Substitutions in a minibinder against a bacterial acyltransferase

Target, a bacterial acyltransferase: MHRVYLDTEGADGFIEIGERVYIGTACLLHGHKGLVIGADSLLAQNITITPYSHIFEDPDKPIIAQGGHTRMVTIGRDCYLGMSVTVLYSADIGDGAVIGSGAVVVKPVPPYSVAVGVPAKVIRSRGRQVGGPASREG

Starting minibinder: MLLSLTLRPDPEAGTSHLRFGPGGDPNVLYASFDRNEDNLKRIYRVRIDGEPYVVEVTARRNPGTDPPRITAEIYPEDEEER

Predicted complex (target, then binder):
């Protein structure tokens, strides 16, 4: 059974999925402050995108009573997210980025970067050598 | 599955309604529904990028000031034949 779950909450919630986006089974996509997925992106199966995290810094209060953070999350165009990737509220995925299977993305991933691991770290650029003769700063 | 769609507030039907439609053309509307209805469940058969899908929408309205939670399950129409 191939199922994808979209979930929104709150007055600012929305989800917008661009053209030619492939989404694998069992993905859970939250848009509590908005979720945008750019065109041509490929999300493998079992991916969770959650823009919400509870606050837990006061040990004298129950966590559910401390509130949380939520924000809009953007997945760029032509991205590849491997199987079982988790994207937290604190992270946007830049255009053309590649996220290795099983990674937990806790901070923004620059465009055309390859990031892996828990927490995800950029390990290289996608295919192009940085600083080549034809590069332009800017 | 190949999936292109939007789920957003519908300002023309009042702030309590959600507009559901294709992602590539925001002016084409599959449905507008009141997100504050108790136990709302709707089943839509739609084409997204030319492919047939089933969308099951559930809204759970919290009493008081809380906006409703909207969940959508989306799957290819041909999976009902298995």
């Amino acid at each position: 059974m191939h199922r994808v779950y979209l979930d929104t909450e709150g007055a600012d919630g929305f989800i917008e999925i661009g053209e030619r986006v492939y989404i694998g089974t069992a993905c859970l996509l939250h848009g509590h402050k908005g979720l945008v997925i750019g065109a041509d992106s490929l999300l493998a199966q079992n991916i969770t995108i959650t823009p919400y995290s509870h606050i837990f810094e006061d040990p004298d209060k129950p966590i559910i009573a401390q509130g949380g953070h939520t924000r809009m999350v953007t997945i760029g165009r032509d991205c590849y997210l491997g199987m079982s990737v988790t994207v937290l509220y604190s992270a946007d995925i830049g255009d053309g980025a590649v996220i290795g299977s099983g990674a937990v993305v806790v901070k923004p991933v620059p465009p055309y970067s390859v990031a892996v691991g828990v927490p995800a770290k950029v390990i290289r650029s996608r295919g192009r050598q940085v600083g080549g003769p034809a590069s332009r700063e800017g | 599955m190949l999936l292109s769609l939007t789920l957003r507030p519908d300002p023309e039907a009042g702030t309590s309604h959600l507009r559901f439609g294709p992602g590539g053309d925001p002016n084409v509307l599959y449905a507008s529904f009141d997100r504050n209805e108790d136990n709302l469940k709707r089943i839509y058969r739609v084409r997204i990028d030319g492919e047939p899908y089933v969308v099951e929408v559930t809204a759970r309205r919290n009493p008081g000031t809380d906006p409703p939670r909207i969940t959508a399950e989306i799957y290819p129409e041909d999976e009902e034949e298995r």

None of these binders has been made or tested, so every structure and every effect on binding is a prediction.

Problem: With the starting design as the reference, what does L5N/R69Y/Y75L do to the binder?

Solution: Computed binding goes down sharply, and the mutant has no reliable bound position. In the reference, binder L5 rests against target L6 and pairs backbones with target I17, binder R69 forms a salt bridge with target D7, and binder Y75 leans on target R3. Asparagine puts a polar group in a hydrophobic spot and tyrosine cannot supply the bridge's charge, so either could be responsible.

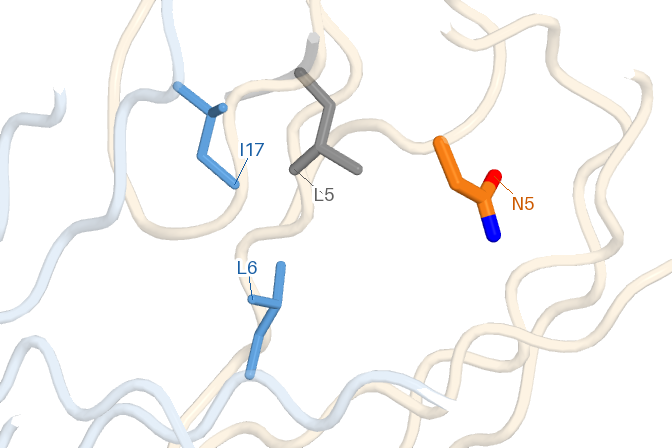
L5N near target L6 and I17, with the mutant laid onto the earlier pose; the old side chain is gray, the new one orange and target residues blue. Only one of the repeated predictions is pictured each time, with dashes for its possible hydrogen bonds; some don't hold up in repeat predictions, and the text doesn't count them.

Problem: How does R8Q/Y75R fare?

Solution: There is a large drop in computed binding, with no dependable model of the complex. Binder R8 lies against target F14 and forms a salt bridge with target E16, which neutral glutamine cannot do. Y75R also brings a positive charge beside target R3. Lost attraction and added repulsion may both contribute.

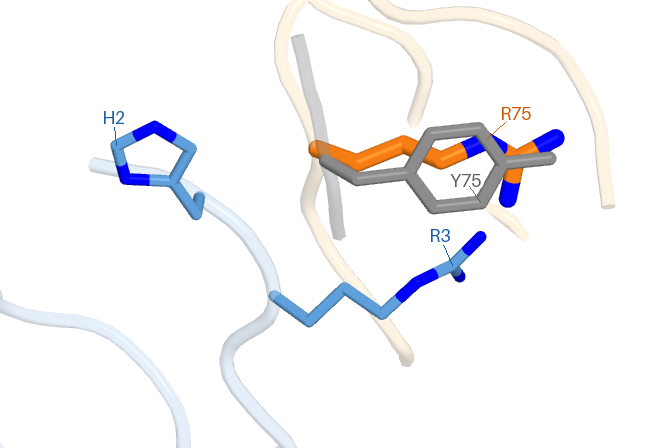
Y75R with target H2 and R3.

Problem: What follows from L3I/P9A/E79W?

Solution: Computed binding goes down, and the binder's placement becomes uncertain. In the reference, binder L3 nestles against target I17 and I23, binder P9 grazes the target loop around A11, and binder E79 hydrogen bonds to target H2. Isoleucine branches closer to the backbone than leucine, and tryptophan lacks glutamate's hydrogen bond acceptors, but the cause is not isolated.

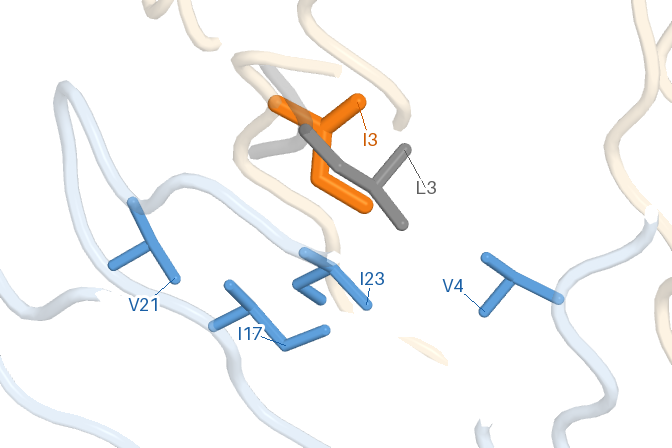
L3I among target V4, I17, V21 and I23.

Problem: What is the effect of A72V alone?

Solution: Computed binding goes up, and this mutant becomes the reference. Like the alanine, binder V72 pairs backbones with target L6 and touches its side chain. The partner is unchanged, so the likely explanation is that valine fills the space beside that leucine better and suits a strand better than alanine does.

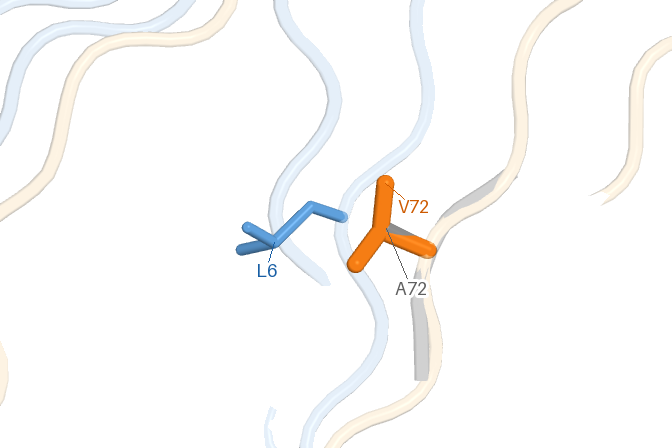
A72V beside target L6.

Problem: What happens with L3K/E73R?

Solution: Computed binding goes down steeply, leaving no trustworthy docked structure. Binder L3 sits against hydrophobic target I23, an awkward neighbor for lysine. Binder E73 forms a salt bridge with target R3, and arginine would replace that attraction with repulsion. Both changes plausibly hurt.

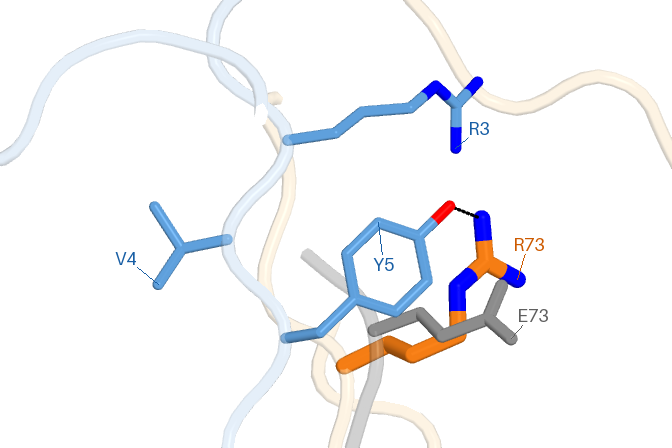
E73R with target R3, V4 and Y5.

Problem: Where does P9V/N62E/D66E leave the design?

Solution: Far behind the reference, as computed binding goes down heavily. Binder P9 brushes target A11, G13 and F14, whereas valine brushes T8 and G13. Binder N62 and D66 lose their faint contacts with target E9 and A11, respectively. Such small changes in contact do not explain the size of the fall.

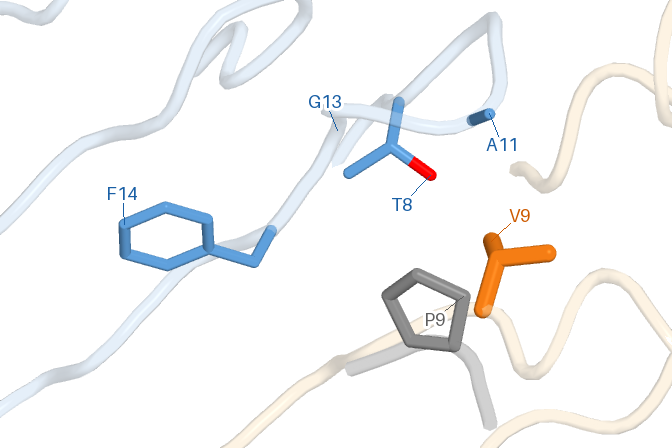
P9V near target T8, A11, G13 and F14.

Problem: What comes of M1K/L5D/E73A?

Solution: Computed binding goes down by a wide margin, and no convincing complex emerges. In the reference, binder M1 touches target V4, and binder L5 lies against target L6 and I17. The mutant places charges at both hydrophobic sites, while E73A removes the salt bridge to target R3. Burying an aspartate is probably especially costly, though these effects cannot be separated.

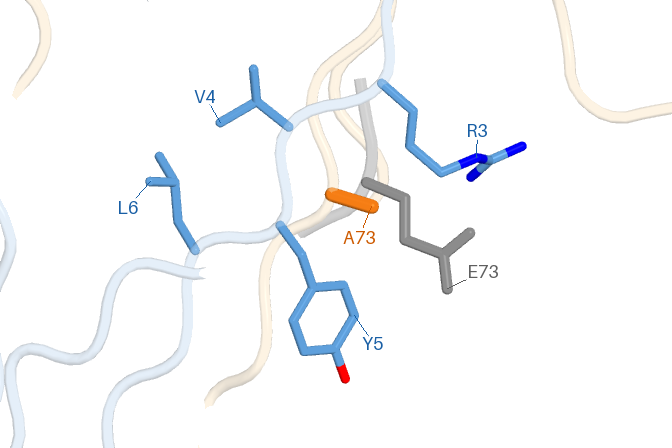
E73A with target R3, V4, Y5 and L6.

Problem: How does the binder respond to L7K/D66R?

Solution: Computed binding goes down markedly, and the binding mode is left unresolved. Binder L7 rests on target T8 and pairs backbones with target I15, while binder D66 only skims target A11. Given leucine's larger role, a charged lysine in its place is the likelier cause, but D66R is not excluded.

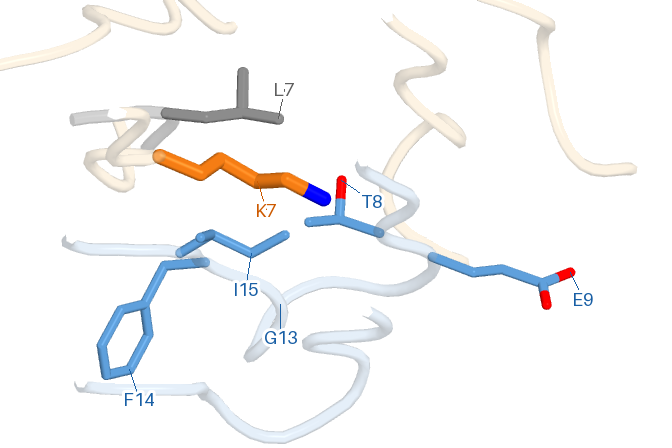
L7K near target T8, F14 and I15, with the mutant laid onto the earlier pose.

Problem: What does S16A/G23D/I70L bring?

Solution: Computed binding goes up, and all three substitutions pass into the new reference. Binder L70 keeps isoleucine's backbone pairing with target T8 and adds hydrogen bonding from its own backbone to that residue. Binder position 16 stays out of the interface. Binder D23 lands near the like charge of target E19, yet binder R19 gains a salt bridge to that same glutamate. Binder L7 now reaches the side chain of target I15, and binder T71 trades its hydrogen bond to target D7 for simple contact. The gain may come from a slight resettling of the interface, and no single substitution can take the credit.

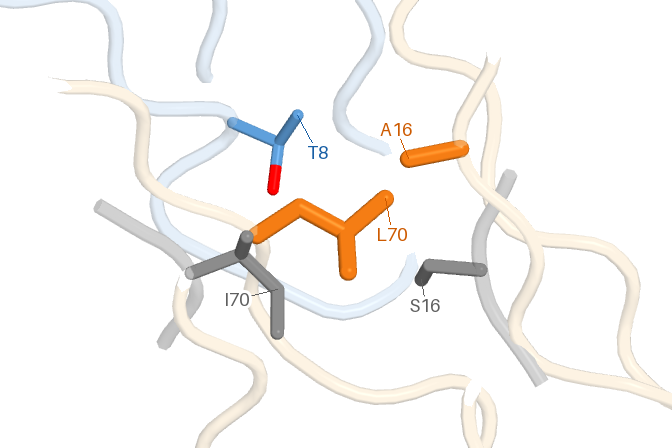
I70L and S16A, with target T8.

Problem: What is the result of G64P/E81P?

Solution: Computed binding goes up, so both prolines join the reference. These binder loop positions have no lasting contact with the target before or after, although binder D66 now settles against target A11. Proline restricts the backbone, so stiffer loops may help, but the contacts offer little explanation.

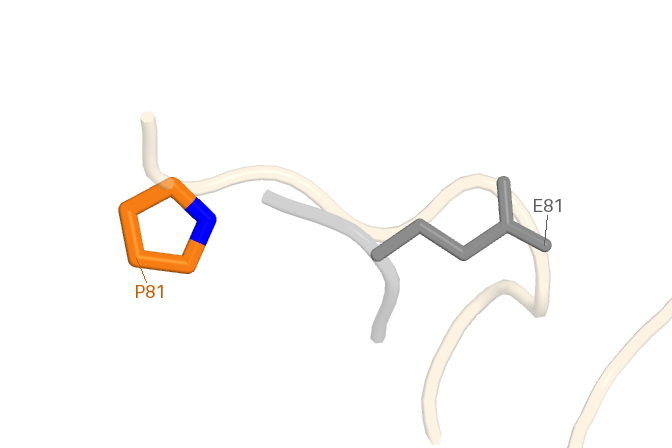
E81P, with the old binder laid onto the new pose and no target residue near enough to draw.

Problem: How does L7I/L70P compare with the reference?

Solution: Computed binding goes down a long way. Binder I7 keeps leucine's contacts with target T8 and I15. Binder P70, however, loses the backbone pairing with target T8 and only grazes that stretch, and the neighboring salt bridge from binder R69 to target D7 disappears. Proline has no backbone NH to donate, which makes it the main suspect.

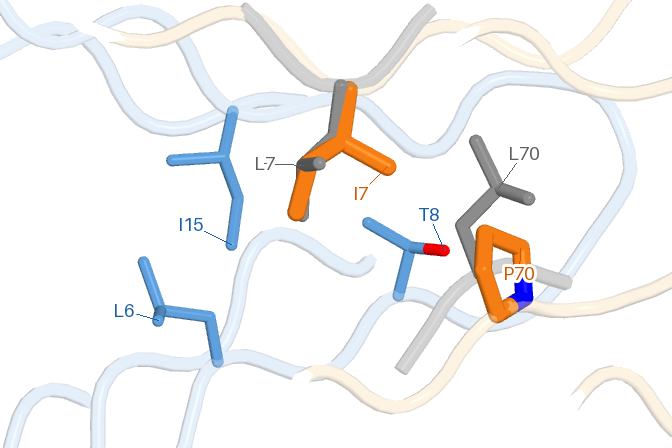
L7I and L70P with target L6, T8 and I15.

Problem: What does E73R do by itself?

Solution: Computed binding goes down. Binder R73 still lies against target Y5, but the salt bridge and side-chain contact with target R3 are gone. New contacts from binder Y53 and P76 to the start of the target chain do not compensate. Target R3 apparently disfavors a positive partner here.

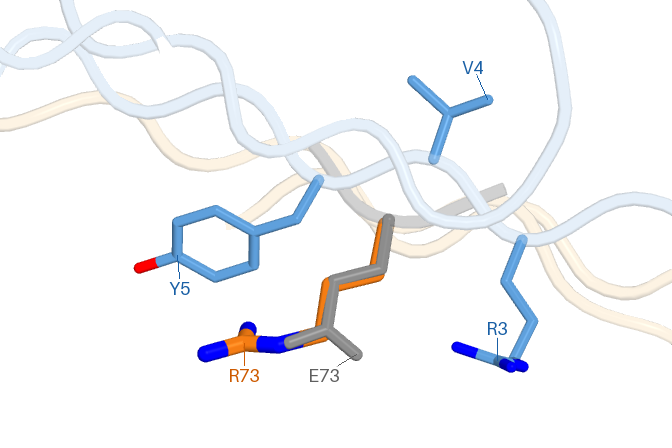
E73R beside target R3, V4 and Y5.

Problem: And what about S4A/E73Q?

Solution: Computed binding stays about level, and the reference is retained. Binder A4 touches target E19 as serine does. Binder Q73 keeps the contact with target Y5 and replaces the salt bridge to target R3 with a hydrogen bond. A neutral polar partner therefore seems sufficient, although S4A or new contacts from binder D23 to target E19 could mask a small cost.

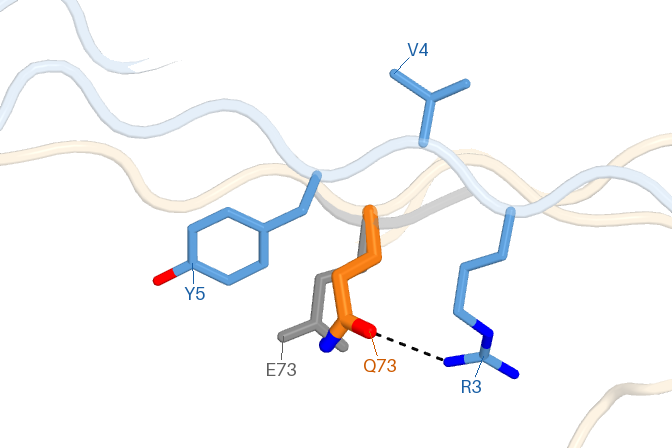
E73Q with target R3, V4 and Y5.

Problem: What does Y30A/D38R/P63S do?

Solution: Computed binding is essentially unchanged, so the substitutions are not carried forward. None of these binder positions engages the target steadily in either design, and only the contact between binder D66 and target A11 is lost. Distance from the interface probably explains why even a charge reversal is tolerated.

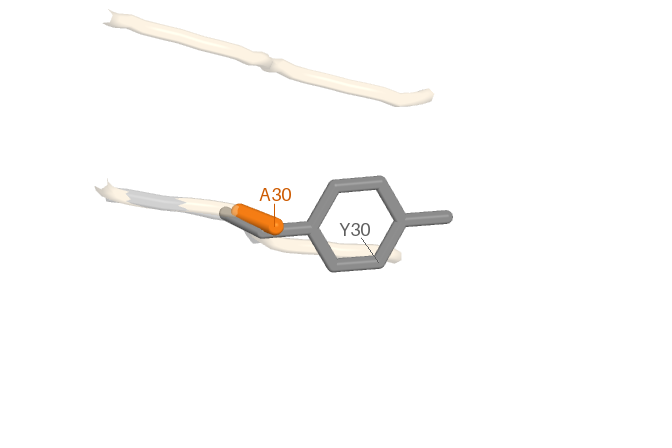
Y30A, with no target residue close enough to draw.

Problem: What is the outcome of M1Q/P9E?

Solution: Computed binding goes down severely, with no credible placement on the target. Binder M1 pairs backbones with target I23, which glutamine could also do in principle. Binder P9 fits against target G13 and F14, where a flexible, charged glutamate may be a poor substitute. The contribution of each remains uncertain.

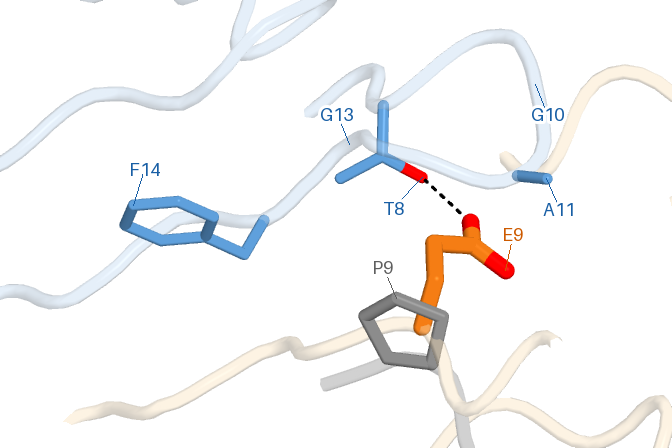
P9E near target A11, G13 and F14.

Problem: How does S4I/R69H/E80N turn out?

Solution: Computed binding goes down substantially. Binder H69 hydrogen bonds to target D7 and E9, but the salt bridge to D7 is lost, and mostly neutral histidine may suit this acidic patch less well. Binder I4 still touches target E19, yet nearby binder M1 and L2 let go of target I23 and Y22, respectively. Binder position 80 stays clear of the target. Either the lost charge or the loosened strand end could account for the fall.

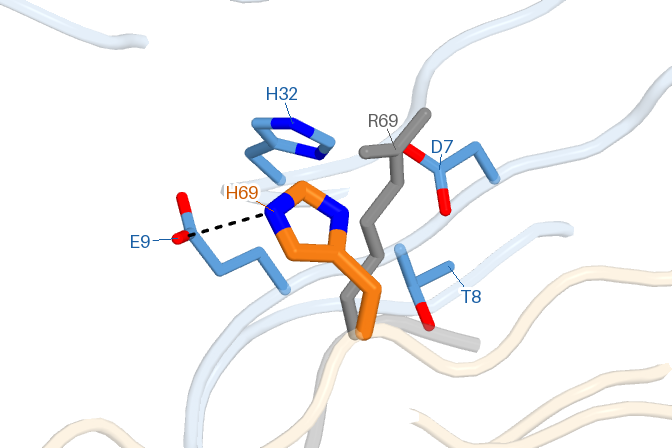
R69H with target D7, T8, E9 and H32, the old binder laid onto the new pose.

Problem: What happens with L3Q/S4Q?

Solution: Computed binding goes down. Binder Q3 gives up leucine's contact with target I23, and its backbone partner shifts from target V21 to R20. Binder Q4 touches target G18 as well as E19, but binder M1 loses its pairing with target I23, and binder L2 leaves target R20 and Y22. This suggests that the strand slips without its hydrophobic anchor, though S4Q may contribute.

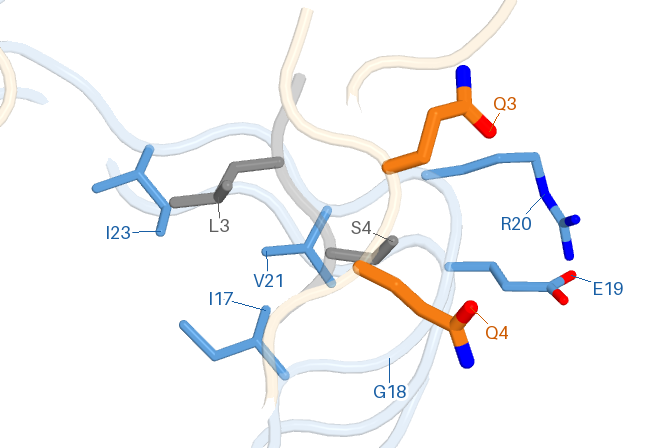
L3Q and S4Q along target I17 through V21 and I23.

Problem: What does T6A/L70W/P76L produce?

Solution: A large fall in computed binding. Binder position 6 makes only glancing contact with target I15 and E16 either way. Binder W70 keeps the backbone pairing with target T8 but loses the additional hydrogen bonding there, while binder L76 gains backbone pairing with target H2. Tryptophan may be too bulky, but the contacts do not account for so great a loss.

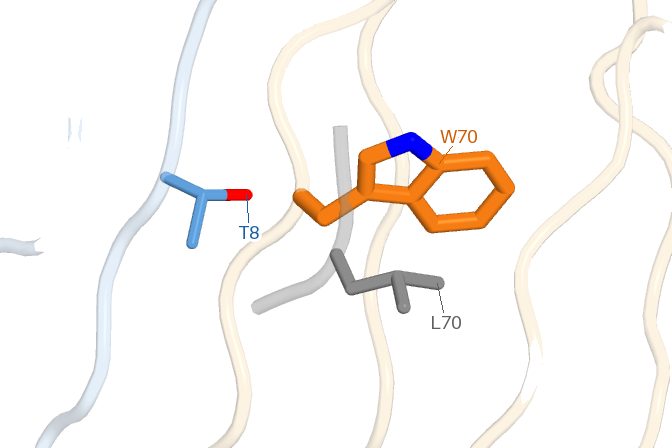
L70W beside target T8.

The best design overall is the starting binder with S16A/G23D/G64P/I70L/A72V/E81P. Its computed binding is far above that of the start, and its interface is predicted with confidence.

Final sequence: MLLSLTLRPDPEAGTAHLRFGPDGDPNVLYASFDRNEDNLKRIYRVRIDGEPYVVEVTARRNPPTDPPRLTVEIYPEDEEPR

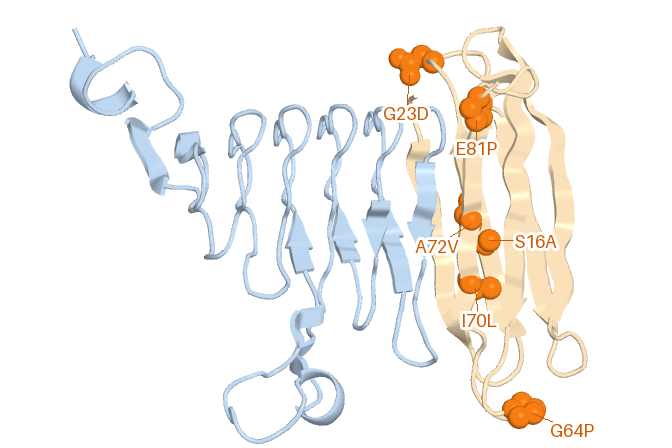
The whole final complex, with the target pale blue, the binder pale orange and side chains that differ from the start as orange spheres.

The predictions favor a binder that pairs two of its strands with the target's backbone. Binder positions 1, 3, 5 and 7 pair with target I23, V21, I17 and I15, while positions 70, 72 and 74 pair with target T8, L6 and V4. Between these strands the target offers mainly hydrophobic side chains, suited to leucine at binder positions 3, 5 and 7 and valine at 72. Leucine at 70 and proline at 9 also belong to the favored design.

Around that core, the predictions favor complementary charges: binder R8 for target E16, binder R69 for target D7, and glutamate, or apparently glutamine, at binder 73 for target R3.

They disfavor arginine at binder 73, polar or charged residues in place of the core leucines, and proline or tryptophan at 70. Only A72V and E73R are seen in isolation, so the other preferences are inferences from combined substitutions.